Q: The target is a bacterial ketosteroid isomerase homolog, and the binder is a minibinder of 63 residues.
Target sequence: MPVLEPGVVRAFAAEWIEAWNAHDIEHILGHYTEDVEFSSPFVASIAGEPSGVLKGKAALRAYWTKALAMLPDLRFELIDVLSGAGFVTLYYRGHRGTVAETFSLDASRKVRFATSCYSVERRGQPPCA
Starting binder sequence: QTPLEAALEIHERVVKEEGGLSEKEINSIEFDLNYEDEEFWRDPEKVEAWVKAAIESIKKRKQ

The two are predicted to dock like this:
């Protein structure tokens, strides 16, 4: 799988962060394919999906609508953007500390797979500043 | 009752007992509790201590 050009990766990251910080769910979803698969530690509990995986934009819309309703001040701060072979990782400050979110893009540069990863050092620890 | 439901009941009780939190602060703590797992949620002593520490952290930031 080819490594994406840095300019493409930087533009994706900036647009993705901007959409999230606008709390614009439809703009966020515009980056994704209809058949996207998304995983996160929060999915099992917040979305009630034991696999930890959501499939399709409708499921993502419901999950993100709920998350933004609970976190109306949610704001992401981009720290770094990492390229892999056919993957992009955004490293950013989110609600629960730092997040490494990894995306697989299709030929149209839409996300068909994403996973959110959180620091293991925060497991079992209460929220911090 | 699932382990998560039990943990959420503890959260609801503790935030009421402690008081002094906004709705946004209460929801933020609740959201983060959803990050944990069944082993954590099944332990009421750990859950209660966790929620109290979260509340204490928020109150310290507001000082």
């Amino acid at each position: 799988m080819p490594v994406l050009e840095p300019g493409v990766v930087r533009a994706f990251a900036a647009e993705w962060i901007e959409a999230w910080n606008a709390h614009d769910i439809e703009h966020i979803l515009g980056h994704y394919t209809e058949d996207v698969e998304f995983s996160s530690p929060f999915v099992a509990s917040i979305a009630g999906e034991p696999s930890g995986v959501l499939k399709g934009k409708a499921a993502l819309r419901a999950y993100w609508t709920k998350a933004l309703a609970m976190l109306p001040d949610l704001r992401f701060e981009l720290i770094d953007v990492l390229s892999g072979a056919g993957f992009v990782t955004l490293y950013y400050r989110g609600h629960r500390g730092t997040v490494a979110e990894t995306f697989s893009l299709d030929a149209s540069r839409k996300v068909r797979f994403a996973t959110s990863c959180y620091s293991v050092e925060r497991r079992g620890q209460p929220p911090c500043a | 009752q699932t382990p998560l439901e039990a943990a959420l009941e503890i959260h609801e009780r503790v935030v009421k007992e402690e008081g002094g939190l906004s709705e946004k602060e209460i929801n933020s703590i609740e959201f983060d509790l959803n990050y944990e797992d069944e082993e954590f949620w099944r332990d009421p002593e750990k859950v209660e201590a966790w929620v109290k520490a979260a509340i204490e952290s928020i109150k310290k930031r507001k000082q």
Every structure and every outcome discussed here comes from a model's prediction, not from an experiment. Step 1 makes one mutation to this starting parent: F31M, on the binder's helix 2. What does it do?

A: F31M is predicted to be strongly deleterious, so the parent stays as it was. In the parent, F31 reaches more target residues than any other binder side chain: it packs against the target's F42, I46, A67, M70, L71 and H95. With M31 the model no longer settles on a trustworthy placement, so there are no new contacts to read. Methionine is also greasy, so the likely loss is the broad, flat aromatic ring that filled this pocket.

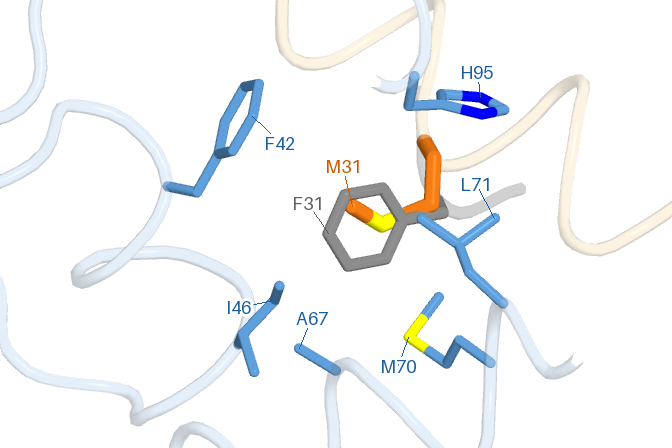
Close-up of F31M, with the old side chain in gray, the new one in orange, and the target's F42, I46, A67, M70, L71 and H95 in blue. Throughout, dashed lines are the polar contacts of just the one model drawn; a bond that most other predictions lack is treated as absent in the text.

Q: Step 2 moves one residue along helix 2 and tries D32M on the same parent. How does that fare?

A: It is expected to hurt, though less severely than F31M, and the parent is kept. D32 hydrogen-bonds to the target's H95 and packs against H95 and P127. M32 still lies against both and adds contact with R96, but the hydrogen bond is gone. The probable reason is polarity: methionine's side chain cannot replace the acid's bond to the histidine, and extra touching doesn't make up for it.

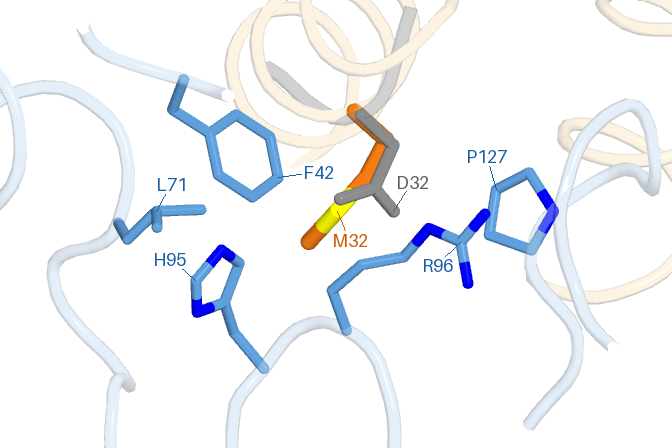
Close-up of D32M, with the target's F42, L71, H95, R96 and P127.

Q: Step 3 makes four mutations at once: L4H on helix 1, K24E and E30A on helix 2, and E36R in the loop after it. What is the result?

A: Computed binding goes down sharply, and the parent doesn't change. Before the change, L4 packs on the target's S45, E30 packs on M70, K24 forms a salt bridge with D73 and packs on P72, and E36 pairs with R96 while its side chain bonds to the backbone of G124. Afterwards no reliable pose remains. Two of the mutations reverse a charge that faced its opposite, putting E24 near an aspartate and R36 near an arginine. Repulsion there is a reasonable suspect, but the four changes can't be told apart.

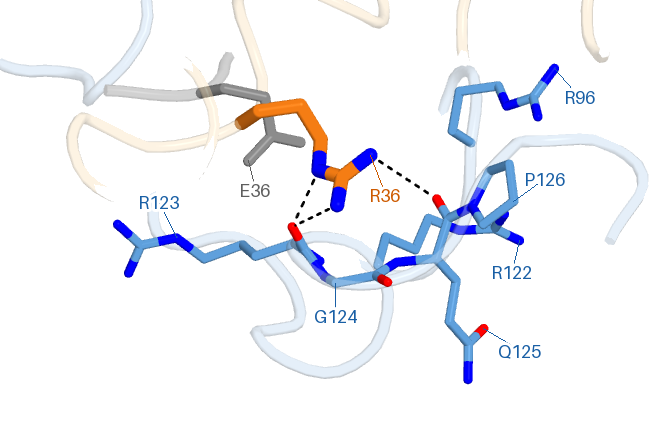
Close-up of E36R, with the target's R96, R122, R123, G124, Q125 and P126.

Q: Step 4 also combines four: K24R and F31I on helix 2, E36Q in the loop, and A54E on helix 4. Is that better or worse for the parent?

A: Much worse, according to the prediction, so the parent carries on unaltered. K24R keeps the positive charge that pairs with the target's D73. E36Q gives up the negative charge that pairs with R96, and A54E puts a charged side chain where a small alanine packed on P127. F31I replaces the ring that sits among F42, I46, A67, M70, L71 and H95. The model finds no dependable arrangement for the group. Losing the ring may well contribute, since F31M alone did badly too, but this step doesn't isolate it.

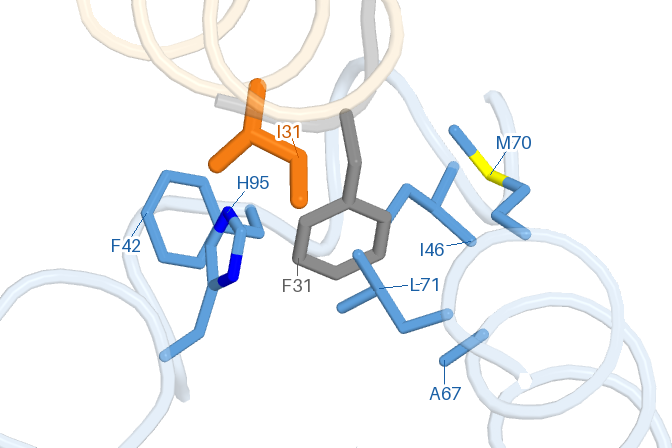
Close-up of F31I, with the target's F42, I46, A67, M70, L71 and H95.

Q: Step 5 is a single mutation near the end of helix 2, N34L. What does the model say?

A: N34L is predicted to be deleterious, by a clear but not extreme margin, and the parent remains. N34 hydrogen-bonds to the target's S45 through both its side chain and its own backbone, and it packs on S45 and I46. L34 keeps the backbone bond and touches more of the target, adding F42 and M70. What it loses is the side-chain bond. Leucine has no polar group to offer the serine, which probably outweighs the added greasy contact.

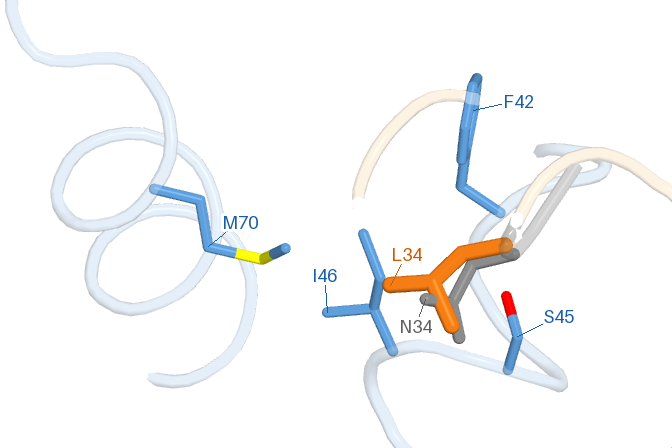
Close-up of N34L, with the target's F42, S45, I46 and M70.

Q: Step 6 tries E30L, again on helix 2 and again by itself. Does it help?

A: No, it is expected to hurt badly, and the parent is retained. E30's only listed contact is packing on the target's M70. A leucine beside a methionine looks like a natural match, yet the predicted complex loses its definite pose. The contacts don't explain this result.

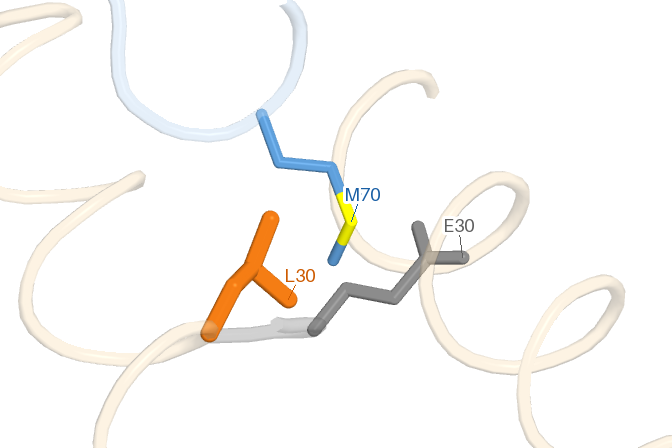
Close-up of E30L, with the target's M70.

Q: Step 7 brings together L4N on helix 1, Y35E in the loop, and F40Y and W41Q on helix 3. What happens?

A: Computed binding falls a long way, and the parent is left alone. Y35 packs on the target's P41, F42, R96, Y118 and R123, while L4 and W41 both pack on S45 and F40 packs on G124. With all four replaced, the binder has no convincing position on the target. Y35E and W41Q remove two aromatic rings and L4N a greasy side chain, so lost nonpolar surface is a plausible cause. No single mutation can be blamed.

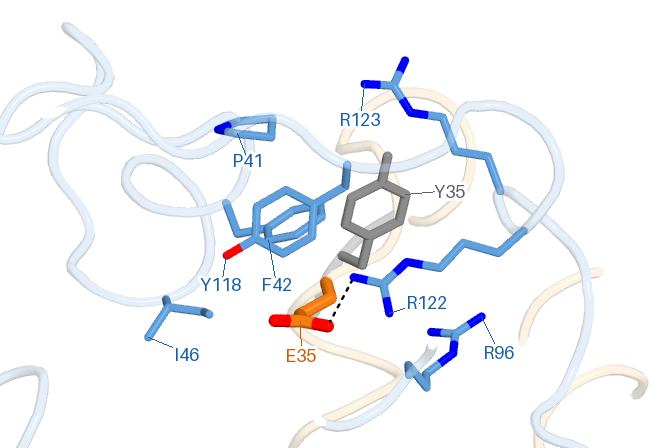
Close-up of Y35E, with the target's P41, F42, I46, R96, Y118, R122 and R123.

Q: Step 8 combines D32T on helix 2, E36Q and D37Y in the loop, and F40Y on helix 3. How does the parent take it?

A: The set is predicted to be strongly deleterious, so none of it is carried forward. D32 hydrogen-bonds to the target's H95, E36 forms a salt bridge with R96, and D37 forms another with R123. F40 packs on G124. The model can't place the altered binder with confidence. Three negative charges disappear opposite a histidine and two arginines, which is the likeliest common thread, though the shares stay unknown.

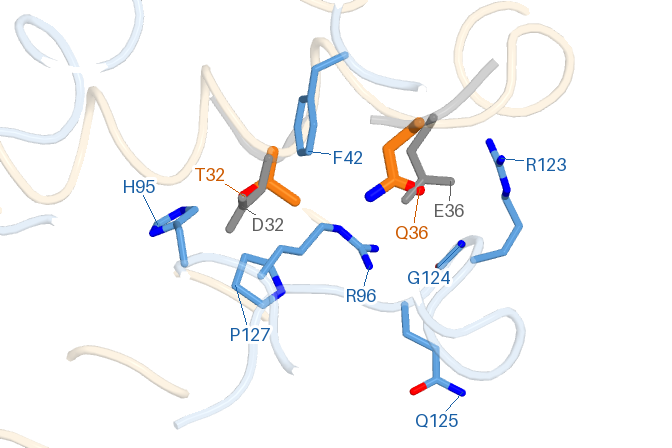
Close-up of E36Q and D32T, the variant laid onto the earlier design's pose, with the target's F42, H95, R96, R123, G124, Q125 and P127.

Q: Step 9 joins N27M and N34L on helix 2 with W50Q and A54I on helix 4. What is the verdict?

A: The four together are expected to hurt severely, and the parent holds. N27 packs on the target's M70, and A54 on P127. W50 packs on Q125, P126 and P127, and its side chain bonds to the backbone of Q125. N34 has its paired bonds to S45. None of this can be traced afterwards, because no pose is trustworthy. N34L was already harmful alone in the model, so it probably adds to the damage; the other three remain untested individually.

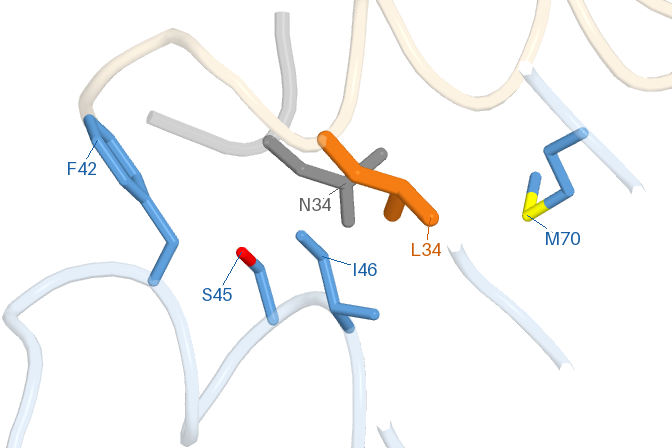
Close-up of N34L, with the target's F42, S45, I46 and M70.

Q: Step 10 returns to position 34 with a different single mutation, N34D. Does an acid do better there?

A: It does worse: N34D is predicted to be far more harmful than the parent's asparagine, which therefore stays. Aspartate is almost the same size as asparagine, yet the model loses its grip on the pose, along with the contacts to the target's S45 and I46. The main difference is charge, which suggests that this spot tolerates a neutral polar group but not a negative one.

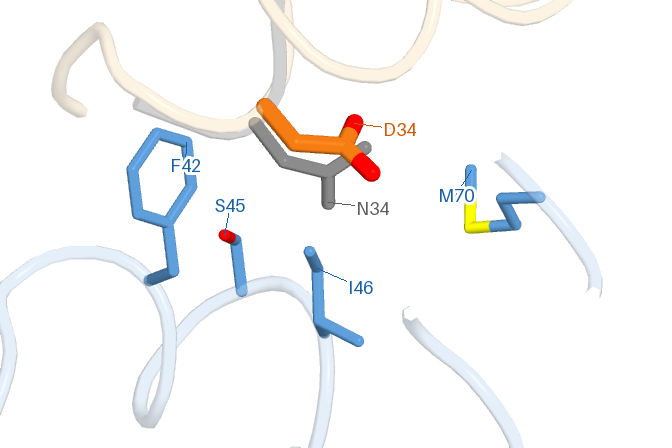
Close-up of N34D, with the target's F42, S45, I46 and M70.

Q: Step 11 makes one mutation in the loop, E36D. What does the shorter acid do?

A: It is predicted to be beneficial, by a clear margin, and the design with D36 becomes the new parent. The contacts look like a mixed trade. E36's salt bridge with the target's R96 and its bond to the backbone of G124 both go, replaced by a bond between the backbone of D36 and that of P41. Elsewhere, W50 gains packing on G124 and A54 on P126, while F40 loses G124. The charge is unchanged, so the shorter side chain may be what lets the loop settle differently, but the contact list alone wouldn't have foretold a gain.

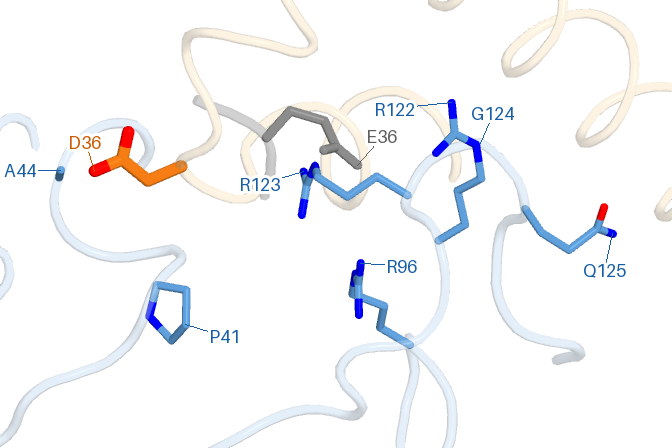
Close-up of E36D, with the target's P41, A44, R96, R122, R123, G124 and Q125.

Q: Step 12 tries E30L again, now on the D36 parent. Does the new background change the answer?

A: It doesn't: E30L is again expected to hurt badly, and the D36 parent is kept. E30 still packs on the target's M70, and swapping it for leucine once more leaves the model without a firm pose. The contacts still give no reason, but the result holds in two backgrounds.

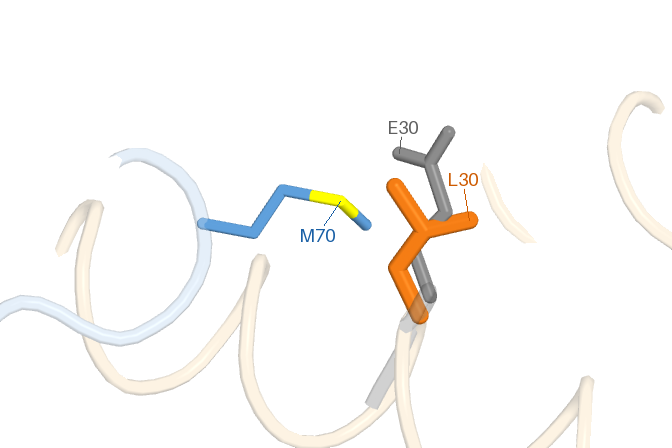
Close-up of E30L, with the target's M70.

Q: Step 13 puts S28P and D32I on helix 2, Y35F in the loop and A53G on helix 4. What follows?

A: A large predicted loss follows, and the parent is unchanged. S28 only grazes the target's M70 and L71, and A53 only grazes G124. D32 bonds to H95 and packs on R96 and P127, and Y35 packs on P41, F42, R96, Y118 and R123. After the change, the docking is no longer well defined. Proline commonly disrupts helices, so S28P is a likely contributor through the binder's own fold, but the mutations weren't separated.

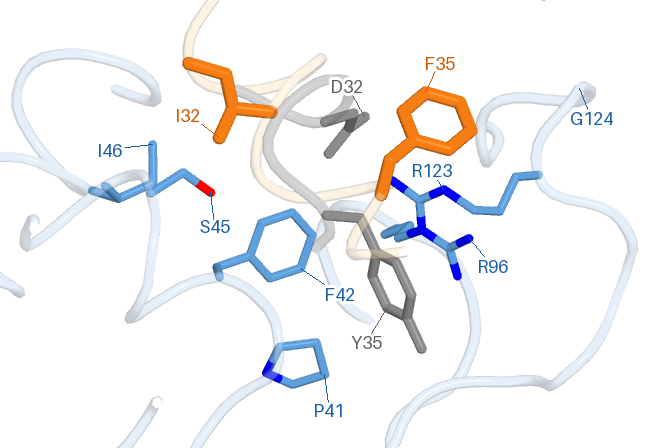
Close-up of Y35F and D32I, the variant laid onto the earlier design's pose, with the target's P41, F42, S45, I46, R96, R123 and G124.

Q: Step 14 repeats F31M on the D36 parent. Is methionine any more welcome now?

A: It isn't; computed binding drops heavily once more, and F31 stays. The phenylalanine still packs on the target's F42, I46, A67, M70, L71 and H95, and M31 again yields no believable pose. This fits the earlier inference that the pocket favors an aromatic ring over a flexible greasy chain.

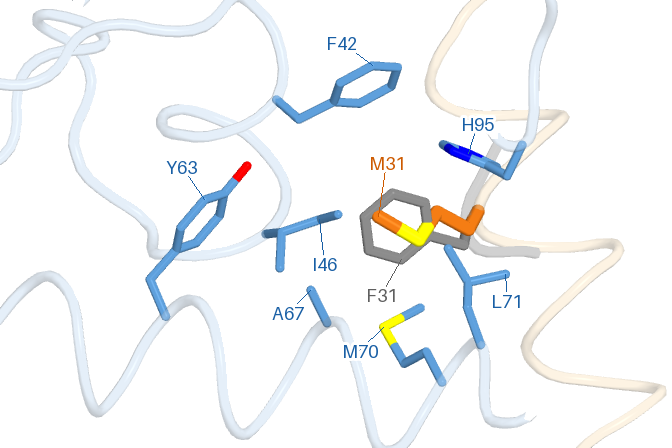
Close-up of F31M, with the target's F42, I46, Y63, A67, M70, L71 and H95.

Q: Step 15 combines L4V and E12R on helix 1, N34Q on helix 2 and R61K on helix 4. How does this set do?

A: The set is expected to help, by a clear margin, and all four mutations join the parent. Q34 hydrogen-bonds to the target's S45 through its side chain and still packs on S45 and I46, though the backbone bond is lost. V4 only brushes S45, where L4 packed on it. Position 12 has no steady contact before or after, and K61 grazes P127 where R61 grazed C128 and A129. Elsewhere, D36 now packs on P41, and W50 swaps its packing on G124 for a bond to the backbone of R122. Q34 keeps a neutral polar group at S45, in line with the earlier results there, but the gain belongs to the set.

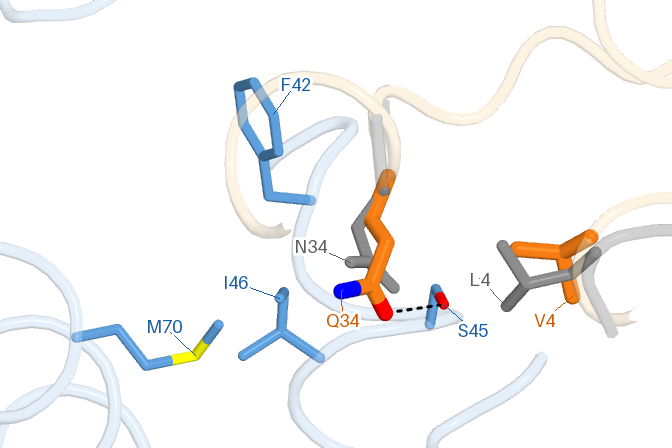
Close-up of N34Q and L4V, with the target's F42, S45, I46 and M70.

Q: Step 16 takes that new parent and adds D32I on helix 2, Y35R in the loop, F40E on helix 3 and S57D on helix 4. What does the model predict?

A: It predicts a severe loss, so the parent from step 15 stands. There, D32 bonds to the target's H95 and packs on R96, Y35 packs on P41, F42, R96 and Y118, F40 packs on R122, and S57 packs on P126. The changed binder has no secure pose. Y35R sets a positive charge near R96, so repulsion may play a part, but the other three changes are just as much in play.

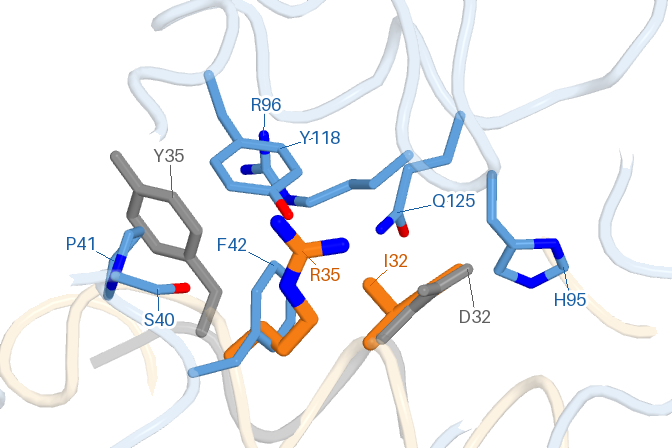
Close-up of Y35R and D32I, the variant laid onto the earlier design's pose, with the target's S40, P41, F42, H95, R96, Y118 and Q125.

Q: Which design is the overall best, then?

A: It is the parent from step 15, which carries L4V, E12R, N34Q, E36D and R61K and is predicted to bind far better than the starting design.
Final binder sequence: QTPVEAALEIHRRVVKEEGGLSEKEINSIEFDLQYDDEEFWRDPEKVEAWVKAAIESIKKKKQ

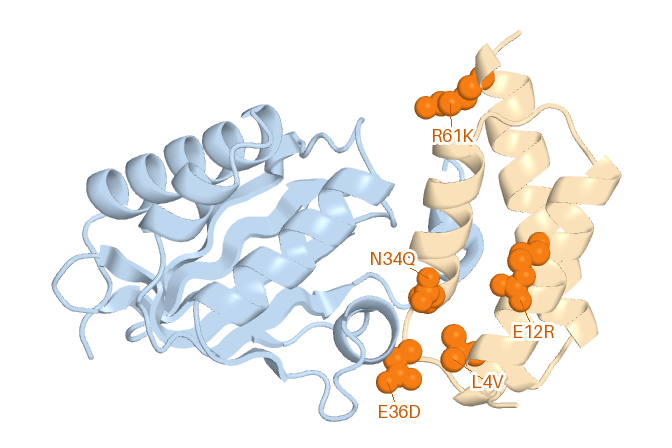
The whole final complex, with the target in pale blue, the binder in pale orange, and the side chains that differ from the start as orange spheres.

Q: What does this target want from a binder?

A: The predictions favor a helix 2 that keeps F31 in the greasy pocket formed by the target's F42, I46, A67, M70 and L71. Methionine fails there twice on its own, and isoleucine fails within a group. Next to it, D32 should stay an acid that can bond to H95: methionine is worse alone, and threonine and isoleucine appear only in failing sets. Position 34 favors a neutral polar side chain that bonds to S45. Asparagine works and glutamine sits in the best design, while leucine and aspartate each hurt. E30 is best left alone, even though its contact with M70 doesn't show why.

In the loop, a short acid at 36 is the one gain that a single mutation isolates. Y35, packed among P41, F42, R96 and Y118, is probably worth keeping, as are D37, which pairs with R122 in the final design, and K24, which pairs with D73. Changes at those three were only tried in groups that failed, so the evidence is weaker. The same goes for W50 on helix 4.

What to avoid, as far as the predictions go, is trading a specific polar bond for more greasy contact, as D32M and N34L do. Placing positive charge beside the target's arginines and proline inside helix 2 also look risky, though both were seen only in mixed sets.